# Refining a nanobody against a MarR-type helix-turn-helix protein

The target is an HTH marR-type domain-containing protein, possibly just one domain of it, and the binder is a 123-residue nanobody.

Target sequence: MTSKRITEVDQSLYAVHNRLFFRLFQAGIILDRQSSKEMGVSTAHWSVLGALSREVVKQGMSFSDLTHYLGFSRQNLDGILKRLEREEYVMRNSDQQDRRIKIVQLTEKGWTYWISLQEKTYEFYRQALAGLSLDDKVAFLHLINKINQNMHTVTLQQLQQNESN

Starting nanobody: QVQLQESGGGLVQAGGSLRLSCAASGQTSSILAMGWFRQAPGKEREFVALIHMKSGKPYYADSVQGRFTISRDNAETTVYLQMNSLKPEDTAVYYCAALARGSGSSGAYYWYWGQGTQVTVSS

Co-folded model of the target and the binder:
């Protein structure tokens, strides 16, 4: 293998990796624009309401659990929750077992709003996933979960340390 | 705490009609919404219809819009699903569902499910 061939392979792989991450970013932008336009809800609000609506969430979620589940920074989630609280869709209560822990939960108004979105949500999914098989959807979910897990643990500290030498 | 009992399933020819009923018992004043989901063999459970109990406003999946009608009887906290123009693809187990506030101090809401009733639409 010559160094010219290695360089050409490296440039091709870099282009594929670059496109992959650009498509992930593009998908997020398109999702937010389309949910705002067609459903009247931002992905930020939709994701918080959706997380709190899950059957497994019995009494709500702690702020920390919610940041971890959704991948928001604490500052971003706090801003989203303040807006949702102002609209009376969510509330924060102290946990009865540990009053230092704040539990976020949907209000009756929040549940009513979430229910009102169901027709639009299912139709949005039907159109956005058109042409995909069940196997395609399951495979894509697996792949995106793996990439998200990897991205959470990326660190460049070792490269920074080598540069200091 | 809410218990749900479905009835009205069965076998029907394509183009026919069925009416499902779901009676709720227990703390029925805590119910925010009731309705149906369905599950065909090898598929995920999917939304069919819900009715908001206070307002009476119904919501439908696109696949059943115009063919199915959800309604309620407040006196016994019973909801009905009138299914007209049935197709073989409507064949599934239909589960009654209720979203209701729990009795604890948290104010949390829970989904409650019936045992399911089989609907089979033959060609």
């Amino acid at each position: 293998m010559t160094s010219k061939r290695i360089t050409e392979v490296d440039q091709s792989l870099y282009a594929v990796h670059n496109r992959l991450f650009f498509r992930l970013f593009q998908a997020g932008i398109i999702l937010d624009r389309q949910s705002s336009k067609e459903m009247g809800v931002s992905t930020a609000h939709w994701s918080v309401l959706g997380a709190l609506s899950r059957e497994v969430v019995k009494q709500g979620m702690s702020f920390s659990d919610l940041t971890h589940y959704l991948g928001f920074s604490r500052q971003n989630l706090d801003g989203i929750l303040k807006r949702l609280e102002r609209e009376e869709y969510v509330m924060r209560n102290s946990d009865q077992q540990d009053r230092r822990i704040k539990i976020v939960q949907l209000t009756e108004k929040g549940w009513t709003y979430w229910i009102s979105l169901q027709e639009k949500t299912y139709e949005f999914y039907r159109q956005a996933l058109a042409g995909l098989s069940l196997d395609d959807k399951v495979a894509f979910l697996h792949l995106i979960n793996k990439i998200n897990q990897n991205m959470h643990t990326v660190t460049l500290q070792q490269l920074q340390q080598n540069e200091s030498n | 705490q809410v218990q749900l009992q479905e009835s009205g399933g069965g076998l029907v020819q394509a183009g026919g009609s069925l009416r499902l009923s779901c009676a709720a018992s227990g703390q029925t004043s805590s119910i925010l919404a009731m309705g149906w989901f369905r599950q065909a063999p090898g598929k995920e459970r999917e939304f069919v219809a819900l009715i908001h109990m206070k307002s009476g406003k119904p919501y439908y999946a696109d696949s059943v819009q115009g063919r199915f009608t959800i309604s309620r009887d407040n006196a016994e906290t019973t909801v009905y699903l009138q299914m007209n123009s049935l197709k073989p693809e409507d064949t599934a187990v239909y589960y009654c569902a209720a979203l209701a506030r729990g009795s604890g101090s948290s104010g949390a809401y829970y989904w409650y499910w019936g045992q399911g009733t089989q609907v089979t639409v033959s060609s």

All structures here are computed, and every gain or loss in binding is a prediction rather than a measurement. Residues are numbered sequentially along each chain, not by an antibody scheme.

The starting design lies along a helical stretch of the target, from E108 to E123. Binder L32 in CDR1 and L99 and Y109 in CDR3 gather around target W111. In CDR2, H52 hydrogen-bonds to target T112, and Y59 covers target I115, S116 and E119. Framework F47 rests against target Q118 and Y122. Binder residues 108 to 113 also reach a target loop containing E55, K58 and Q59. Both chains have a W111, so the chain matters.

Each step makes substitutions in the baseline, the best design so far, and is compared with it.

## Step 1: L99G + A108G

This pair is predicted to weaken binding. Binder L99 touches target W111 and A108 touches target Q59, but with two glycines the nanobody has no reliable placement. Glycine removes contact surface and loosens the backbone, either of which could unsettle CDR3. The baseline stays.

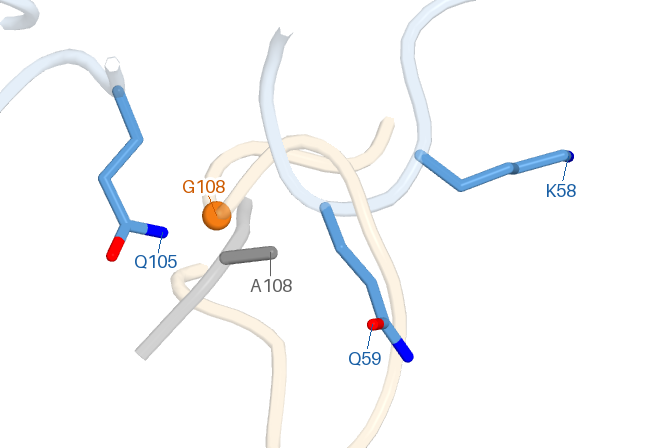
A108G, overlaid on the baseline pose near target K58, Q59 and Q105, with the old side chain gray, the new one orange and target residues blue. Here and below, any dashes link polar atoms that lie close in one sampled model; some don't hold up in repeat predictions, and the text doesn't count them.

## Step 2: L32N

L32N is predicted to weaken binding and is dropped. The binder's leucine lies against target E108, W111 and I115, while the asparagine variant cannot be placed with confidence. A polar amide is probably a poor partner for this largely hydrophobic patch.

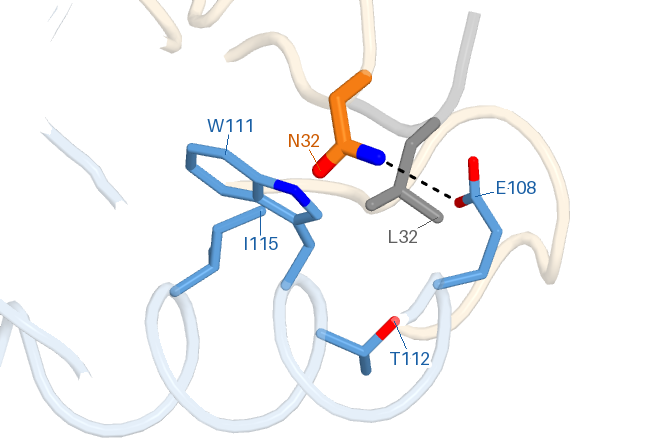
L32N beside target E108, W111, T112 and I115.

## Step 3: L32S + Y109W

Predicted binding weakens with these two substitutions, so the baseline holds. Both original residues contact target E108 and W111, and the variant's pose is uncertain. Serine, like asparagine, takes nonpolar surface from position 32, but this step alone cannot separate that from the larger ring at 109.

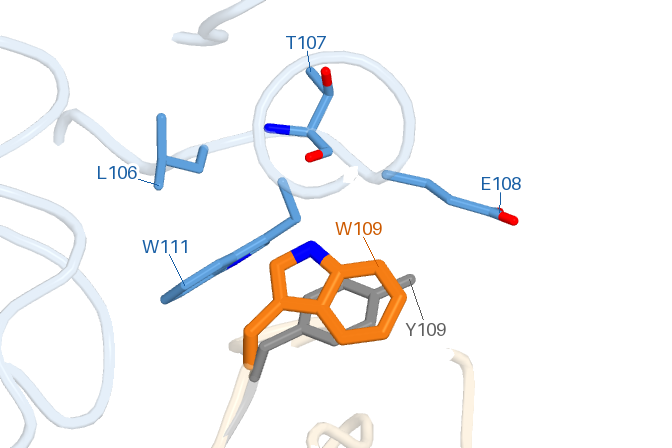
Y109W, overlaid on the baseline pose, with target L106, T107, E108 and W111.

## Step 4: Y59E + Y109F

The prediction here is weaker binding, and neither substitution is kept. Binder Y59 spans target I115, S116 and E119, and Y109 meets target E108 and W111; no dependable arrangement replaces those contacts. Glutamate would bring a negative charge near target E119, a plausible penalty, although the hydroxyl lost at 109 may also matter.

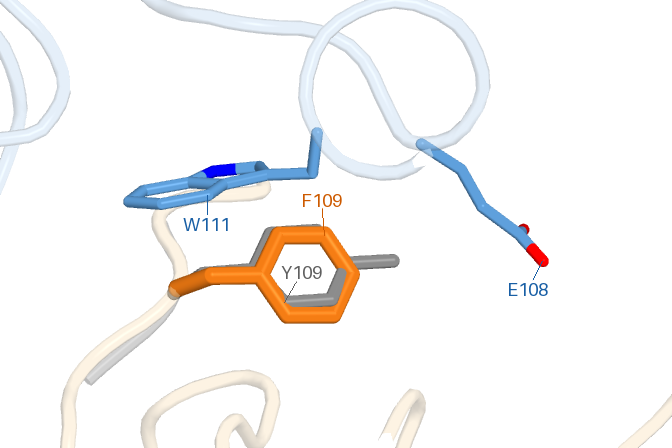
Y109F, overlaid on the baseline pose, next to target E108 and W111.

## Step 5: S105N + A108W

Together these are predicted to weaken binding and are set aside. Binder S105 only grazes target Q96, while A108 sits against target Q59. The variant finds no clear pose. Tryptophan may be too bulky beside the target loop, but its effect is not isolated.

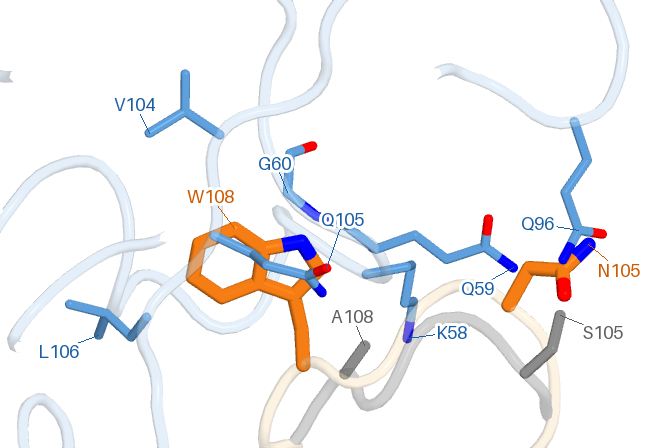
A108W and S105N, overlaid on the baseline pose, among target K58, Q59, G60, Q96, V104, Q105 and L106.

## Step 6: Y59F + Y109S

This combination is expected to weaken binding, leaving the baseline unchanged. Its position on the target is unresolved. Phenylalanine preserves the ring that faces target I115, whereas serine removes the ring beside target W111. The latter is the greater chemical change, though either could be responsible.

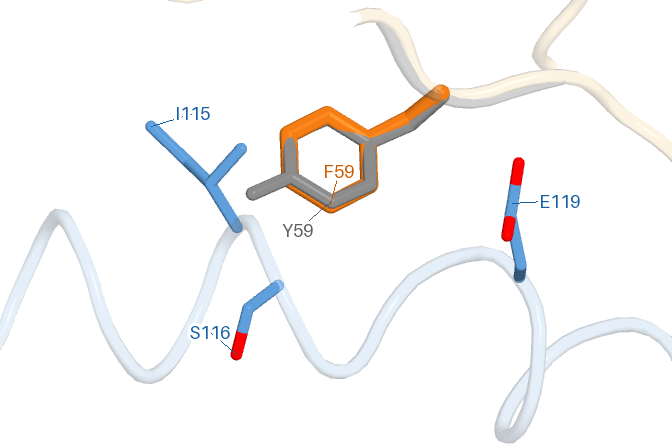
Y59F, overlaid on the baseline pose, facing target I115, S116 and E119.

## Step 7: L99M + Y109D

Binding is predicted to weaken, and the pair is discarded. Both original side chains touch target W111, and the variant lacks a trustworthy pose. Aspartate would trade an aromatic surface for a negative charge near target E108. Methionine stays hydrophobic but is more flexible than leucine, which may add a cost.

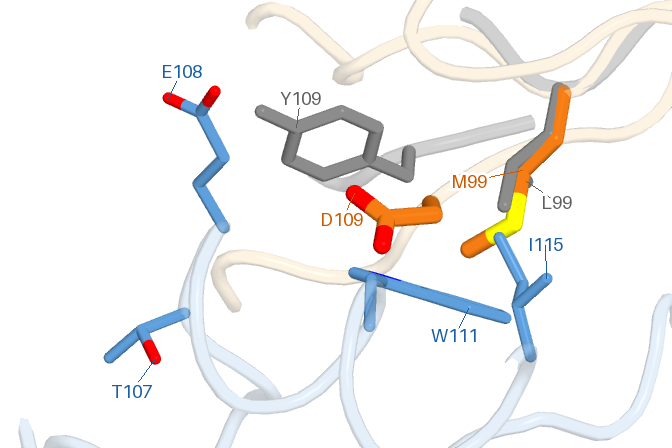
Y109D and L99M, overlaid on the baseline pose, with target T107, E108, W111 and I115.

## Step 8: Y109W

On its own, Y109W is predicted to strengthen binding and becomes the baseline. Tryptophan keeps the contacts with target E108 and W111, and its broader ring probably covers them better. Elsewhere, binder D62 gains contact with target E123, despite their like charges. The result suggests that L32S was the liability in step 3.

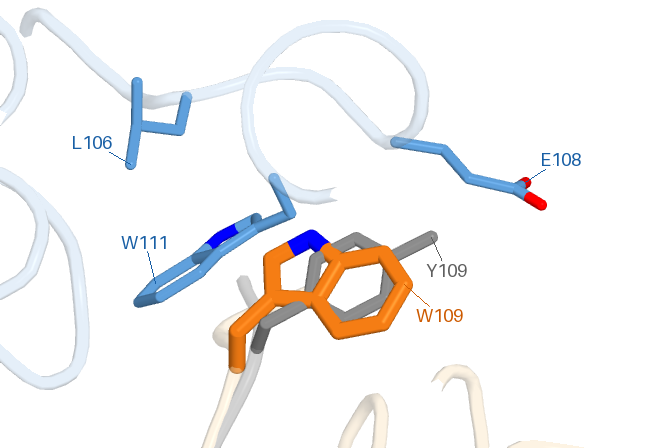
Y109W alongside target L106, E108 and W111.

## Step 9: S106N

S106N leaves predicted binding about the same and is not adopted. With either serine or asparagine, this CDR3 position makes a backbone hydrogen bond to target Q105. Such a bond need not depend on the side chain, which fits the neutral result.

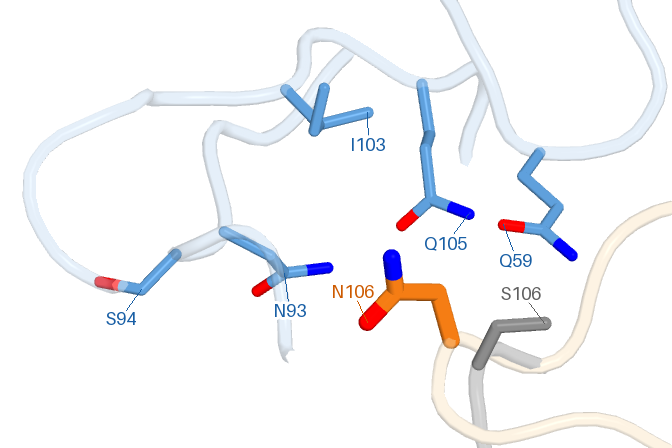
S106N near target Q59, N93, S94, I103 and Q105.

## Step 10: P58M + L99M

These substitutions are predicted to weaken binding sharply, so the Y109W baseline remains. Binder P58 just brushes target E119, and L99 contacts target W111; the variant cannot be positioned reliably. Losing proline could relax the shape of CDR2 beside Y59, while methionine at 99 may fit less snugly.

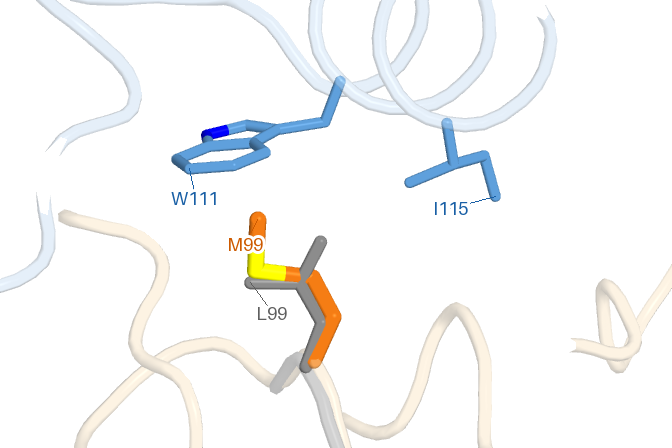
L99M, overlaid on the baseline pose, beside target W111 and I115.

## Step 11: Y110E + W111H

Predicted binding becomes much weaker, and the pair is rejected. Binder Y110 leans on target K58, while binder W111 only skims target S53, E55 and W111. Glutamate might in principle pair with the lysine, yet no convincing pose emerges. Replacing two large neighboring aromatics may remove support for the end of CDR3.

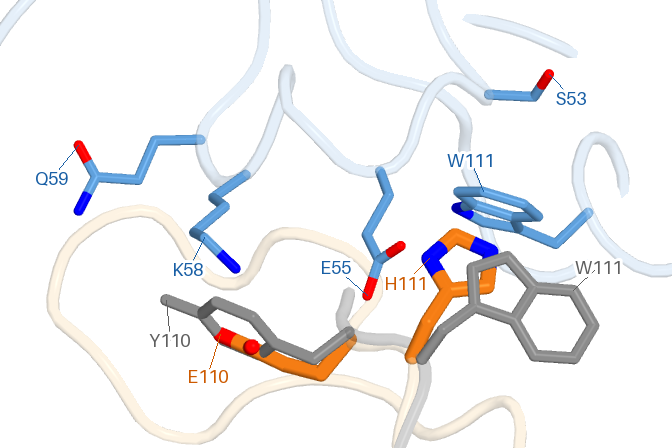
Binder W111H and Y110E, overlaid on the baseline pose, with target S53, E55, K58, Q59 and W111.

## Step 12: H52S + L99M

This pair is predicted to weaken binding greatly and is not carried forward. Binder H52 hydrogen-bonds to target T112 and touches I115, and L99 meets target W111. The variant's placement is uncertain, and serine may be too short to stand in for histidine. L99M has now appeared in three weaker predictions, but never alone.

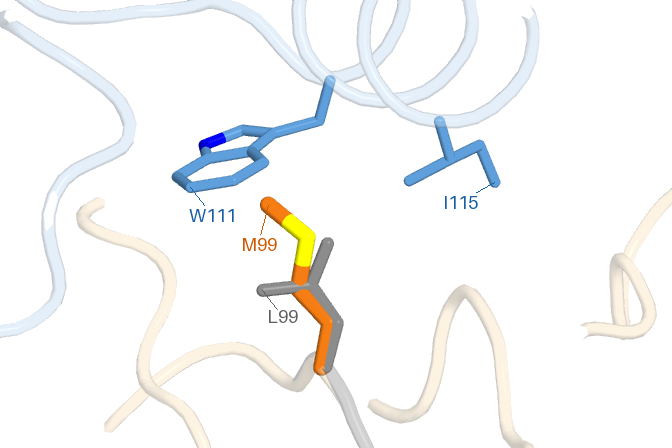
L99M, overlaid on the baseline pose, near target W111 and I115.

## Step 13: A33F + S106N

The two are predicted to strengthen binding greatly, and both join the baseline. Binder A33 hardly reaches target I115, whereas F33 lies against both T112 and I115, apparently filling unused space. Position 106 exchanges its backbone bond to target Q105 for a hydrogen bond and close contact with target N93. Binder R101 and the G107 backbone now bond to target Q105, and framework E46 reaches target Y122.

Because S106N alone was neutral, A33F probably drives the gain. It is not tested alone, however, so the two may cooperate.

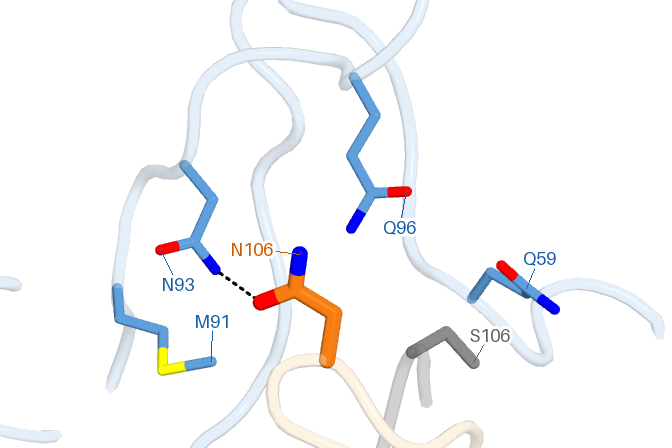
S106N with target Q59, M91, N93 and Q96.

## Step 14: L99F + A108L

A large weakening of binding is predicted, and the baseline stands. Binder L99 contacts target W111, and A108 now nestles against target K58 and Q59. With both enlarged, the nanobody has no well-defined pose. Crowding at either site is a possible cause.

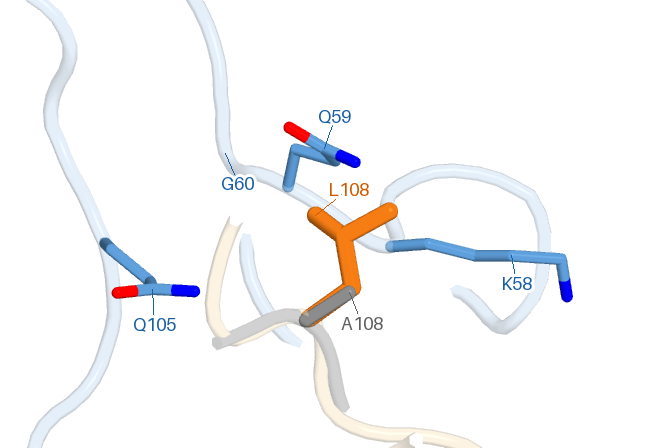
A108L, overlaid on the baseline pose, by target K58, Q59, G60 and Q105.

## Step 15: Y59A + Y110R

These substitutions are predicted to weaken binding substantially and are not kept. Binder Y59 covers target I115, S116 and E119, but alanine makes no lasting contact. At 110, a ring resting on target K58 gives way to a positive charge close to that lysine. Binder R101 and G107 also lose their bonds to target Q105, and W109 loses its backbone bond with target K58. Lost packing and repulsion could both contribute.

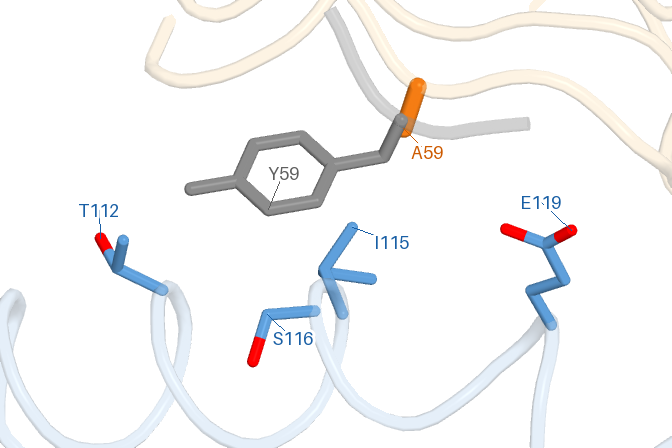
Y59A opposite target T112, I115, S116 and E119.

## The final design

The best design is that of step 13, carrying A33F + S106N + Y109W. Its interface is modelled with confidence, and it is predicted to bind far more strongly than the start.

Final nanobody: QVQLQESGGGLVQAGGSLRLSCAASGQTSSILFMGWFRQAPGKEREFVALIHMKSGKPYYADSVQGRFTISRDNAETTVYLQMNSLKPEDTAVYYCAALARGSGSNGAWYWYWGQGTQVTVSS

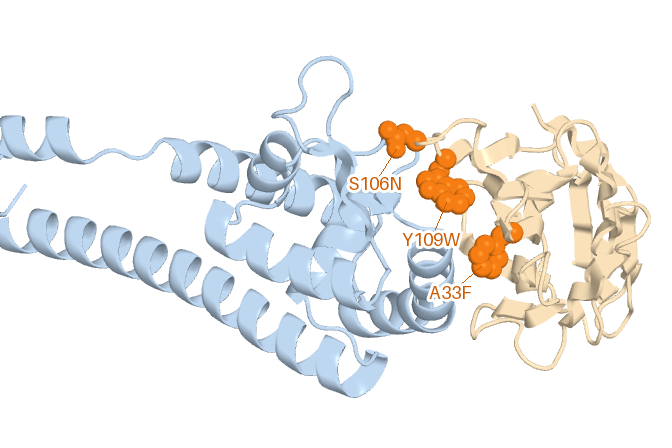
The final complex, with the target pale blue, the binder pale orange and the side chains that differ from the start as orange spheres.

## What this target wants from a binder

The predictions favor hydrophobic and aromatic cover for the helix bearing target W111, T112 and I115. Binder W109 and L99 meet target W111, while F33, L50 and Y59 surround I115. Leucine is preferred at 32 over the polar residues tried. Framework F47 and E46 extend the interface to target Y122, and the Y60 backbone bonds to target E119.

Along the target's strands, the favored design uses hydrogen bonds: binder N106 to N93, and R101 and the G107 backbone to Q105. At the target loop, it keeps a small A108 beside Q59, an aromatic Y110 against K58, and W111 and W113 at E55.

The predictions argue against stripping the rings from binder 59 or 109, replacing H52 or L99, adding bulk at 108, and introducing like charges beside target E108, E119 or K58. These warnings come from paired substitutions, so they are less certain than the single-substitution evidence for L32 and W109.